# Fitting a nanobody to the helical surface of Pcc1

The surface we are looking at belongs to the transcription factor Pcc1 from Galdieria. Where the nanobody covered it, it was helical and mostly nonpolar, with low-lying valines and alanine beside a group of large aromatic rings. The structures and all effects on binding came from computation, not from experiment.

The target: MESESSTWPCYEEHWVPFASPDLALVALKSIQADPELRPNQVKRILSVQDNSLHVQLYAKDERALRMALQSLQQMIYVVQTAITWFSTDYWKTAA

The starting nanobody: QVQLQESGGGLEQPGGSLRLSCATSGVTGYILITGWYRQAPGKQRELVATFLLGVLENYADFVEGRFTISRDNAKNTVYLQMNGLRPEDTAVYYCHALIIDRATGEPTHYWGQGTQVTVSS

The two are predicted to dock like this:
């Protein structure tokens, strides 16, 4: 607890809903495949609860936190877009 | 510009195996879905296997556990391992990708030229 607070004083938490637990798990695995580039500046904890991806970000300072949030938002956008196309069967129309 | 290049097709005996490869180049965005389709003469192109975000595998029912999709991120290459080949698997196999264009943010479909798989009867 205290070593986490002194090392990672900046914190943000986000919940990202998906249509199902399986889709939230796809999001988790997709984002985890892109490891944190700066592990000594940011700690990223991801989990699935019900239909939601739970994101916890710890950072050494506000700049590191903001950069981590920006990267995460981009990854979430990509994941959500892929799931939307997969769910609407757009990827099947090329046949 | 995005290009998909299939390889690994050929002639095989029933029960044999082939490994198809699809090399992707020119991507300036994010790959959302990759996969394999096939088209036999006189038939519509049909889905064989997909990767959603390189995580979730999905297979057509006719695959019956015989094929496996996989990838090598370092080489930007997707594979289809085809085991237990049957004459009805004879078709042109196409690599497919749905890619979000960095410039427009618009998902676009890309297709390879196809590779012929022939399984003798």
């Amino acid at each position: 607890m205290e070593s986490e607070s002194s090392t990672w004083p900046c914190y943000e938490e986000h919940w990202v809903p998906f249509a199902s637990p399986d889709l939230a798990l796809v999001a988790l695995k997709s984002i985890q495949a892109d490891p944190e580039l700066r592990p000594n500046q940011v700690k990223r904890i991801l989990s699935v609860q019900d239909n939601s991806l739970h994101v916890q970000l710890y950072a050494k300072d506000e700049r590191a936190l903001r950069m981590a949030l920006q990267s995460l938002q981009q990854m979430i956008y990509v994941v959500q877009t892929a799931i939307t196309w997969f769910s609407t069967d757009y990827w099947k129309t090329a046949a | 510009q995005v290009q998909l290049q299939e390889s690994g097709g050929g002639l095989e005996q029933p029960g044999g195996s082939l490994r198809l490869s699809c090399a992707t180049s020119g991507v300036t965005g994010y790959i959302l879905i990759t996969g394999w389709y096939r088209q036999a003469p006189g038939k519509q192109r049909e889905l064989v296997a997909t990767f959603l975000l390189g995580v979730l595998e999905n297979y057509a029912d006719f695959v019956e556990g015989r094929f496996t999709i996989s990838r090598d991120n370092a080489k930007n290459t997707v594979y289809l391992q085809m085991n237990g080949l049957r004459p009805e698997d004879t078709a042109v196999y196409y690599c497919h990708a749905l890619i979000i264009d960095r410039a427009t943010g618009e998902p676009t479909h890309y297709w390879g030229q196809g590779t012929q798989v022939t399984v003798s009867s």

Numbering runs sequentially along each chain, not by an antibody scheme. Every swap was made in the binder, starting from the best design so far, which I will call the reference.

## 1. Ile33Tyr/Leu53Trp/His96Met

As a result of Ile33Tyr/Leu53Trp/His96Met, predicted affinity decreased sharply. Ile33 in CDR1 had rested against target Phe86 and Trp91, and Leu53 in CDR2 against target Ser30, Val79 and Ala82, while His96 in CDR3 had no regular partner. The variant could not be placed reliably. Two bulky rings may have crowded the interface, but no one swap can be blamed.

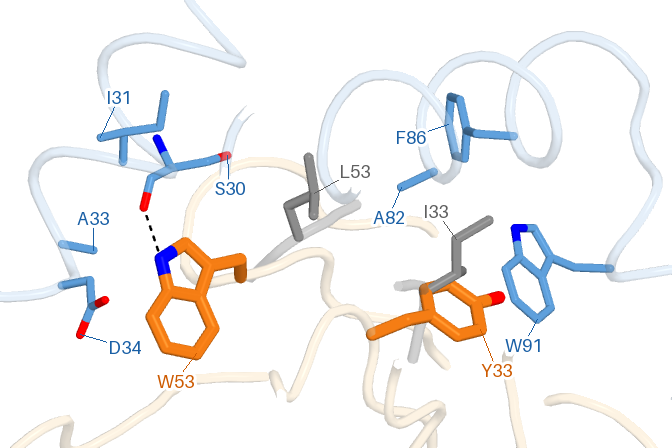
Leu53Trp and Ile33Tyr near target Ser30, Ala82, Phe86 and Trp91, with old side chains gray, new ones orange and target residues blue. Each close-up shows one of several predicted models, with close polar atoms joined by dashes; the text goes by what most predictions agree on, which may be fewer bonds.

## 2. Val55Pro

For the Val55Pro variant, computed affinity fell far below the reference. Val55 in CDR2 had touched target Val26, Lys29 and Ser30, and no dependable arrangement emerged with proline. Proline restricts the backbone and lacks an amide hydrogen, so it may have distorted the loop.

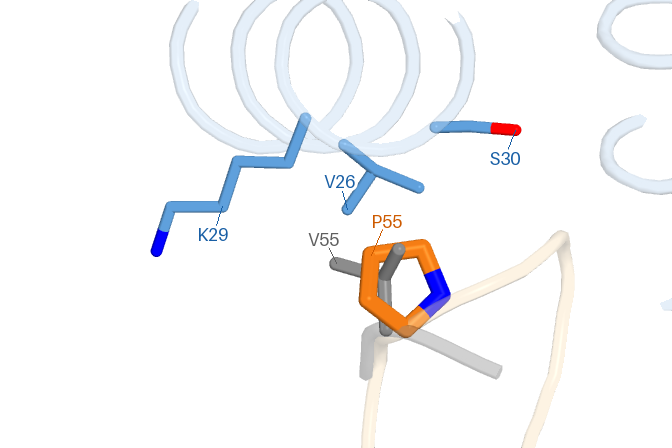
Val55Pro laid onto the earlier pose, beside target Val26, Lys29 and Ser30.

## 3. Tyr30Val

Following Tyr30Val, modelled binding was reduced. Tyr30 in CDR1 had lain against target Gln74 and Val78. The new contacts were uncertain, but valine was perhaps too short to cover what the ring had covered.

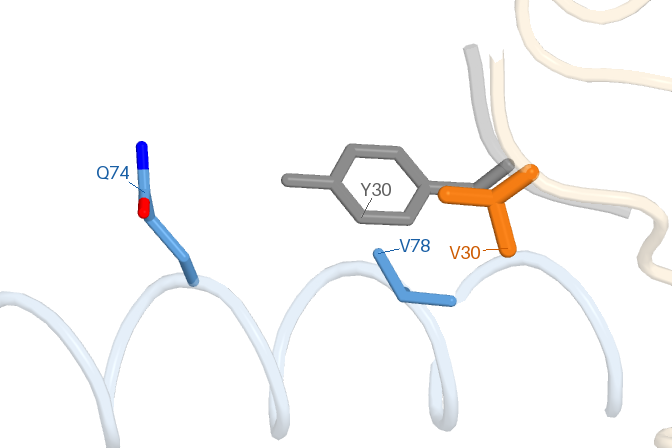
Tyr30Val with target Gln74 and Val78.

## 4. Leu98Pro

The binder was next modified through Leu98Pro, and its predicted affinity fell. Leu98 in CDR3 had leaned on target Trp85, a natural pairing of a nonpolar chain with a broad ring. Proline could have sacrificed that contact or bent the backbone; the complex was too uncertain to say.

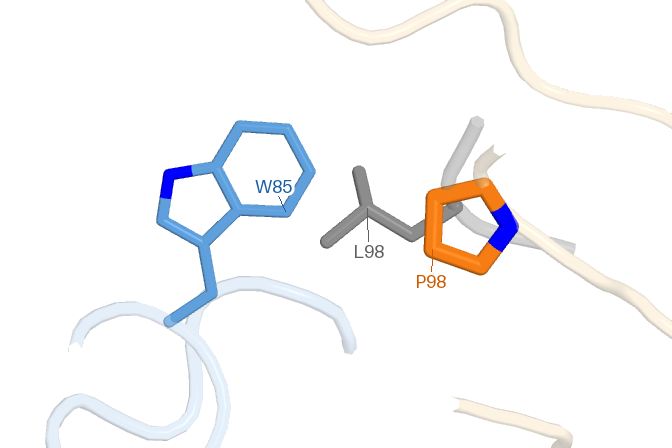
Leu98Pro beside target Trp85.

## 5. Leu52Arg/Leu56Ser/Leu98Phe

After Leu52Arg/Leu56Ser/Leu98Phe, the nanobody was expected to bind much more loosely. In CDR2, Leu52 had met target Ala82 and Phe86, and Leu56 target Val26; in CDR3, Leu98 had met target Trp85. The variant found no convincing position. A charge, a small polar group and a larger ring arrived at nonpolar contacts together, and any of them might have done the damage.

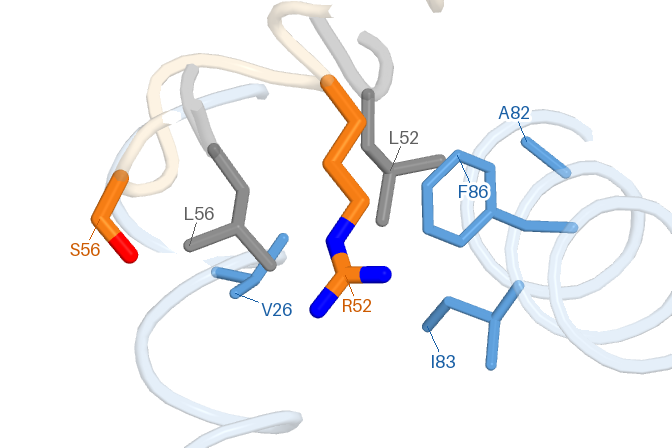
Leu52Arg and Leu56Ser with target Val26, Ala82, Ile83 and Phe86.

## 6. Leu32Met

With Leu32Met, predicted affinity held about level. Leu32 in CDR1 had contacted target Val78, Thr81 and Ala82. Methionine kept the last two and exchanged Val78 for target Trp85, which binder His109 stopped touching. This looked like an even trade of nonpolar contacts, and the swap was not kept.

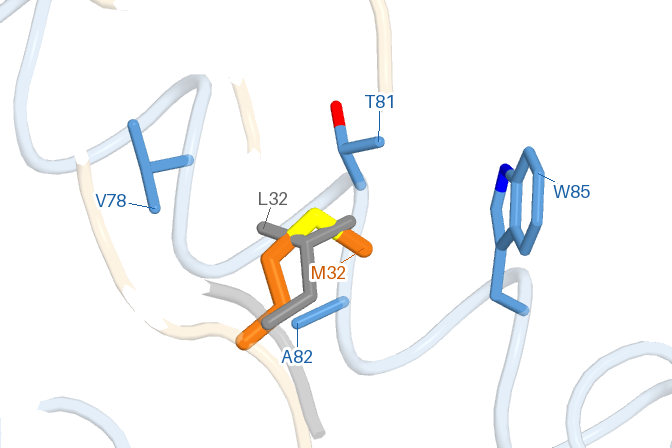
Leu32Met among target Val78, Thr81, Ala82 and Trp85.

## 7. Tyr30Thr

For the Tyr30Thr variant, modelled affinity dropped relative to the reference. Whether threonine still reached target Gln74 and Val78 was unresolved. It resembles valine in size and fared similarly, suggesting that a hydroxyl could not make up for losing the ring.

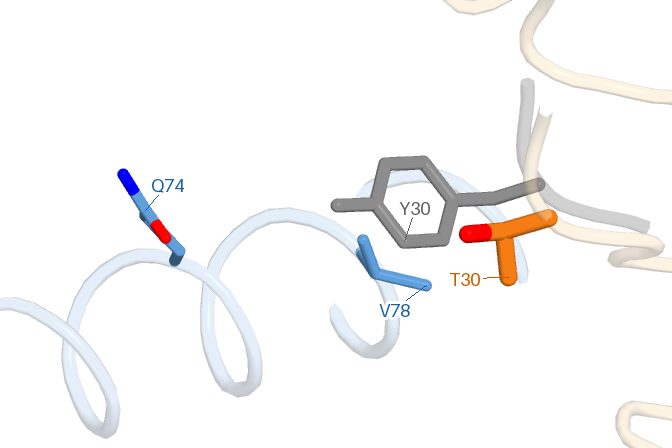
Tyr30Thr with target Gln74 and Val78.

## 8. Leu53Asn

Following Leu53Asn, predicted binding was weakened. Leucine had sat against target Ser30, Val79 and Ala82, whereas the variant's placement was doubtful. Asparagine is about as large but polar, and its amide probably found little there to replace water. The starting nanobody remained the reference.

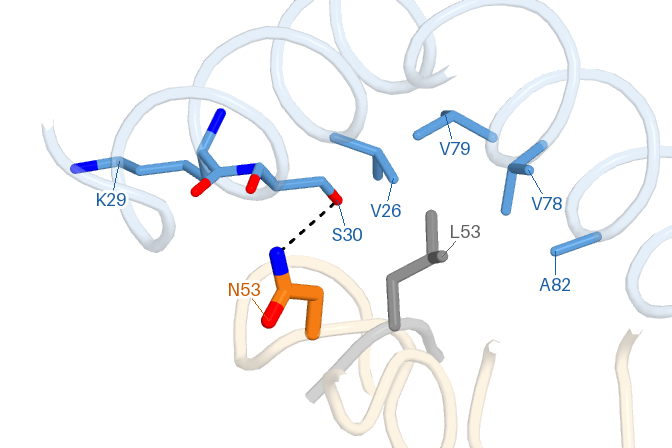
Leu53Asn near target Val26, Ser30, Val79 and Ala82.

## 9. Glu57Ala

Through Glu57Ala the binder was modified again, and its computed affinity rose. Neither side chain at this CDR2 position made lasting contact with the target. Elsewhere, though, binder Ile33, Leu52 and Leu53 picked up target Trp85, Ile83 and Val26, respectively. Removing the charged side chain may have let the loops settle closer, although no direct contact explained the gain. This design became the reference.

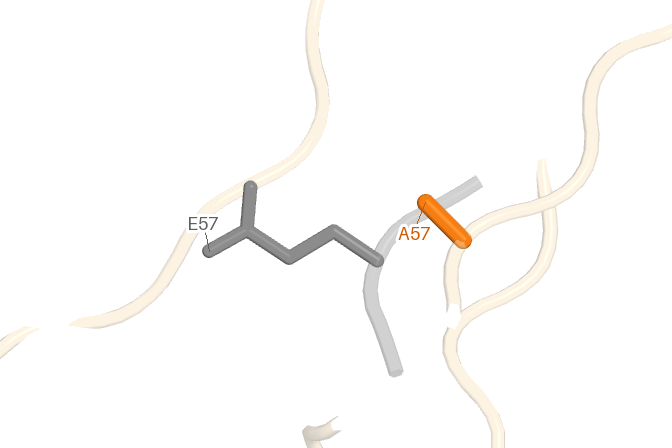
Glu57Ala, with no target residue near enough to be drawn.

## 10. Leu32Arg

After Leu32Arg, the binder was predicted to hold on more loosely. Arginine formed a salt bridge with target Asp34 and kept target Val78, but left Thr81 and Ala82. The nanobody shifted: its Tyr30 lost target Val78, its Ile33 lost target Phe86, and its Leu52 moved from target Val26 to Ser30. The charge pair apparently did not repay the disturbed packing.

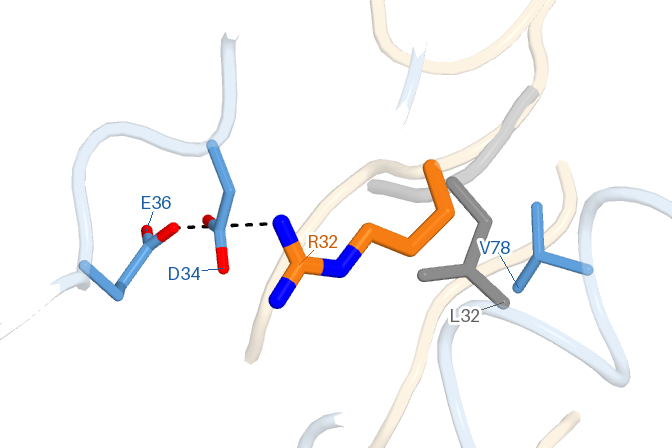
Leu32Arg with target Asp34, Glu36 and Val78, the old binder laid onto the new pose.

## 11. Val55Ile

With Val55Ile, expected affinity stayed about the same. In the reference, binder Val55 touched target Val26 and Lys29, and isoleucine, one carbon larger, reached target Ser30 too. There seemed to be room for that carbon but little reward, and the reference was unchanged.

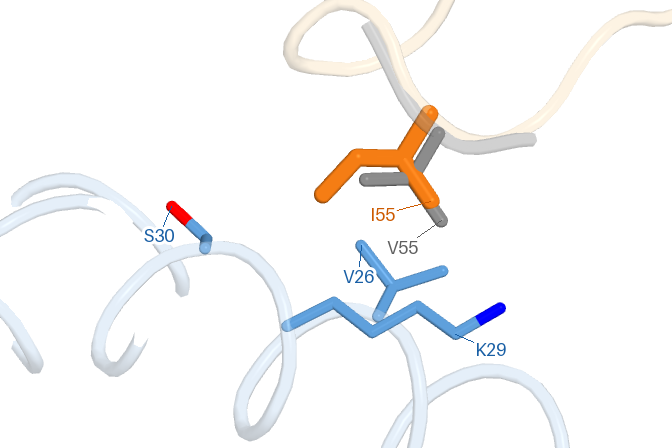
Val55Ile beside target Val26, Lys29 and Ser30.

## 12. Ile33Val/Leu98Phe/Thr108Tyr

For the Ile33Val/Leu98Phe/Thr108Tyr variant, predicted affinity fell steeply. Binder Ile33 and Leu98 had shared target Trp85, with Ile33 also on target Phe86, while Thr108 in CDR3 had no consistent contact. No trustworthy complex resulted. Shrinking one neighbour of the tryptophan while enlarging another may have spoiled the fit, though these effects could not be separated.

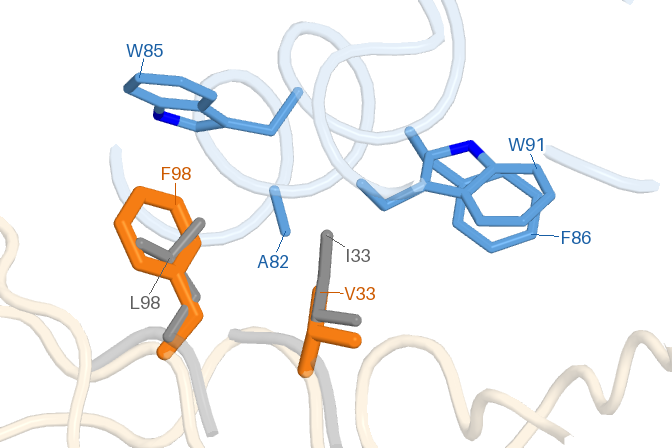
Ile33Val and Leu98Phe with target Ala82, Trp85, Phe86 and Trp91.

## 13. Leu53Phe

Following Leu53Phe, computed binding was greatly reduced. Leucine had nestled among target Val26, Ser30, Val79 and Ala82, and with phenylalanine the binder's position became unclear. Being nonpolar was evidently not enough: a rigid ring was probably the wrong size or shape for this spot.

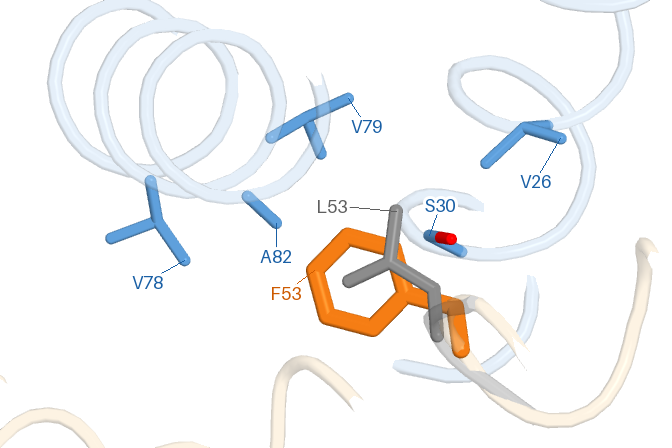
Leu53Phe among target Val26, Ser30, Val78, Val79 and Ala82.

## 14. Ile33Ala/Ala57Ile/Ile100Leu

Here the binder was altered through Ile33Ala/Ala57Ile/Ile100Leu, and its modelled affinity fell a long way. Binder Ala33 kept target Trp85 but lost Phe86, and binder position 57 still had no steady partner. In CDR3, Leu100 rested on target Tyr77 and Val78, which isoleucine had only grazed, and Pro107 gained target Thr81. However, binder Leu52 and Leu53 both lost target Val26, and Leu52 also lost target Ile83. The losses in CDR1 and CDR2 plausibly outweighed the gains in CDR3.

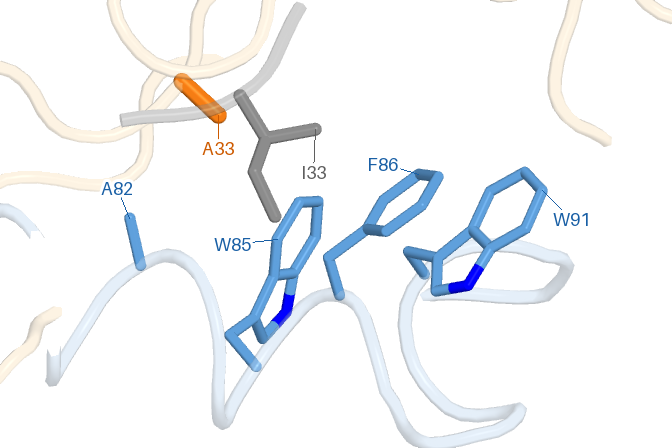
Ile33Ala with target Ala82, Trp85, Phe86 and Trp91.

## 15. Ile100Met

As a result of Ile100Met, predicted affinity increased. Where isoleucine had just brushed target Tyr77 and Val78, methionine lay against both and reached target Thr81, which binder Leu32 gave up. Its longer, flexible chain probably bridged the gap to the helix. This design, carrying Glu57Ala as well, became the reference.

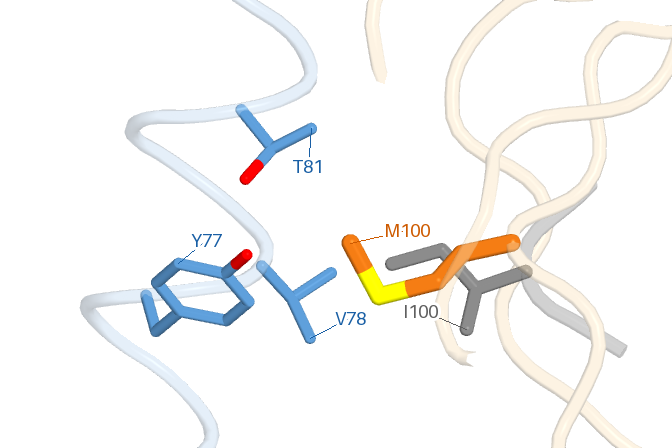
Ile100Met beside target Tyr77, Val78 and Thr81.

## 16. Leu53Glu

For the Leu53Glu variant, computed affinity dropped far below the reference. Glutamate stayed on target Val26 and Ser30, hydrogen bonding to the serine, but lost target Val79 and Ala82. Binder Leu56 moved from target Val26 to Asp22, and binder Leu52 and Met100 lost target Ala82 and Tyr77, respectively. New contacts from binder Leu32 to target Val78 and binder Thr50 to target Phe86 did not compensate. A charge in such nonpolar surroundings likely cost more than the hydrogen bond returned.

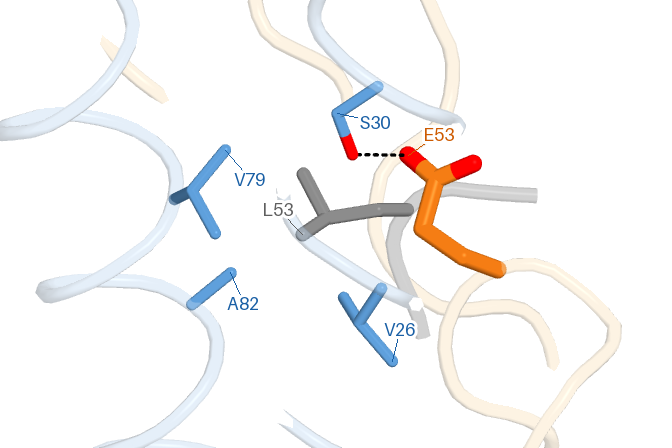
Leu53Glu with target Val26, Ser30, Val79 and Ala82.

## 17. Val55Ile/Asn58Lys/Pro107Val

Following Val55Ile/Asn58Lys/Pro107Val, predicted binding was enhanced. Binder Ile55 added target Ser30 to Val26 and Lys29. In CDR2, Asn58 had hardly reached target Phe86, whereas lysine lay against both Phe86 and Trp91; in CDR3, Val107 kept proline's contact with target Trp85. Binder Thr50 gained target Phe86, while binder Tyr37 lost its packing against target Trp91 and binder Leu53 left target Ser30.

Lysine's long chain and positive tip suit aromatic rings, and Val55Ile alone had been neutral earlier. That made Lys58 a plausible contributor, but it was never tried alone. All three swaps were kept.

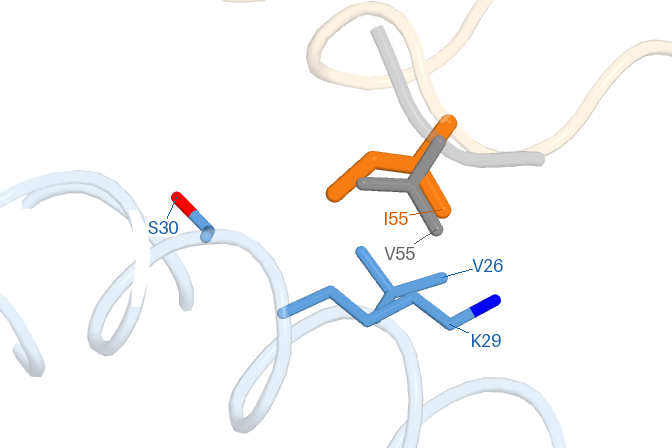
Val55Ile with target Val26, Lys29 and Ser30.

## What this surface asked of a binder

That last design was the best overall. It carried Val55Ile/Glu57Ala/Asn58Lys/Ile100Met/Pro107Val, had a confidently modelled interface, and was predicted to bind far better than the start.

Its sequence: QVQLQESGGGLEQPGGSLRLSCATSGVTGYILITGWYRQAPGKQRELVATFLLGILAKYADFVEGRFTISRDNAKNTVYLQMNGLRPEDTAVYYCHALIMDRATGEVTHYWGQGTQVTVSS

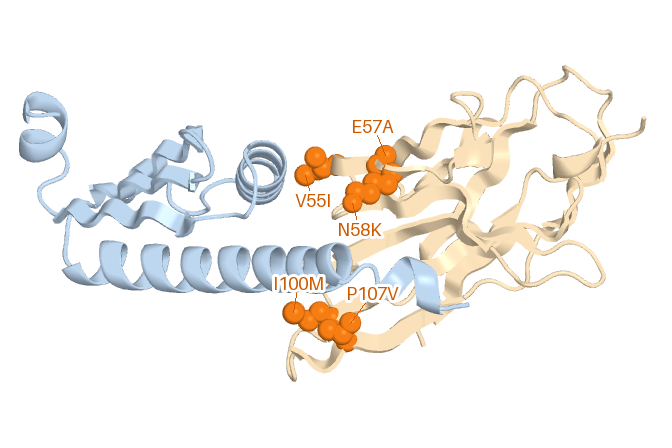
The final complex, with the target pale blue, the binder pale orange and side chains that differ from the start as orange spheres.

The predictions favored medium-sized aliphatic side chains at binder positions 52, 53, 55 and 56, covering target Val26, Val79, Ala82 and Ile83. Leucine beat every alternative tried at 53, while 55 accepted valine or isoleucine. Along the target helix bearing Tyr77 to Ala82, they favored the binder's tyrosine at 30, leucine or methionine at 32, and methionine's reach at 100.

The target's aromatic group, Trp85, Phe86, Tyr90 and Trp91, was met by binder Ile33, Leu98, Val107 and the long chain of Lys58. Framework Leu47 also lay against target Trp91, and binder Tyr37 hydrogen bonded to that residue's backbone. Just off the interface, alanine was preferred to glutamate at binder position 57.

The predictions argued against proline at binder positions 55 and 98, short side chains at 30, and aromatic or polar ones at 53. Replacing Ile33 also looked risky, though it was only tried alongside other swaps. Finally, at 32 and 53 they favored keeping close nonpolar packing over trading it for a salt bridge or a hydrogen bond.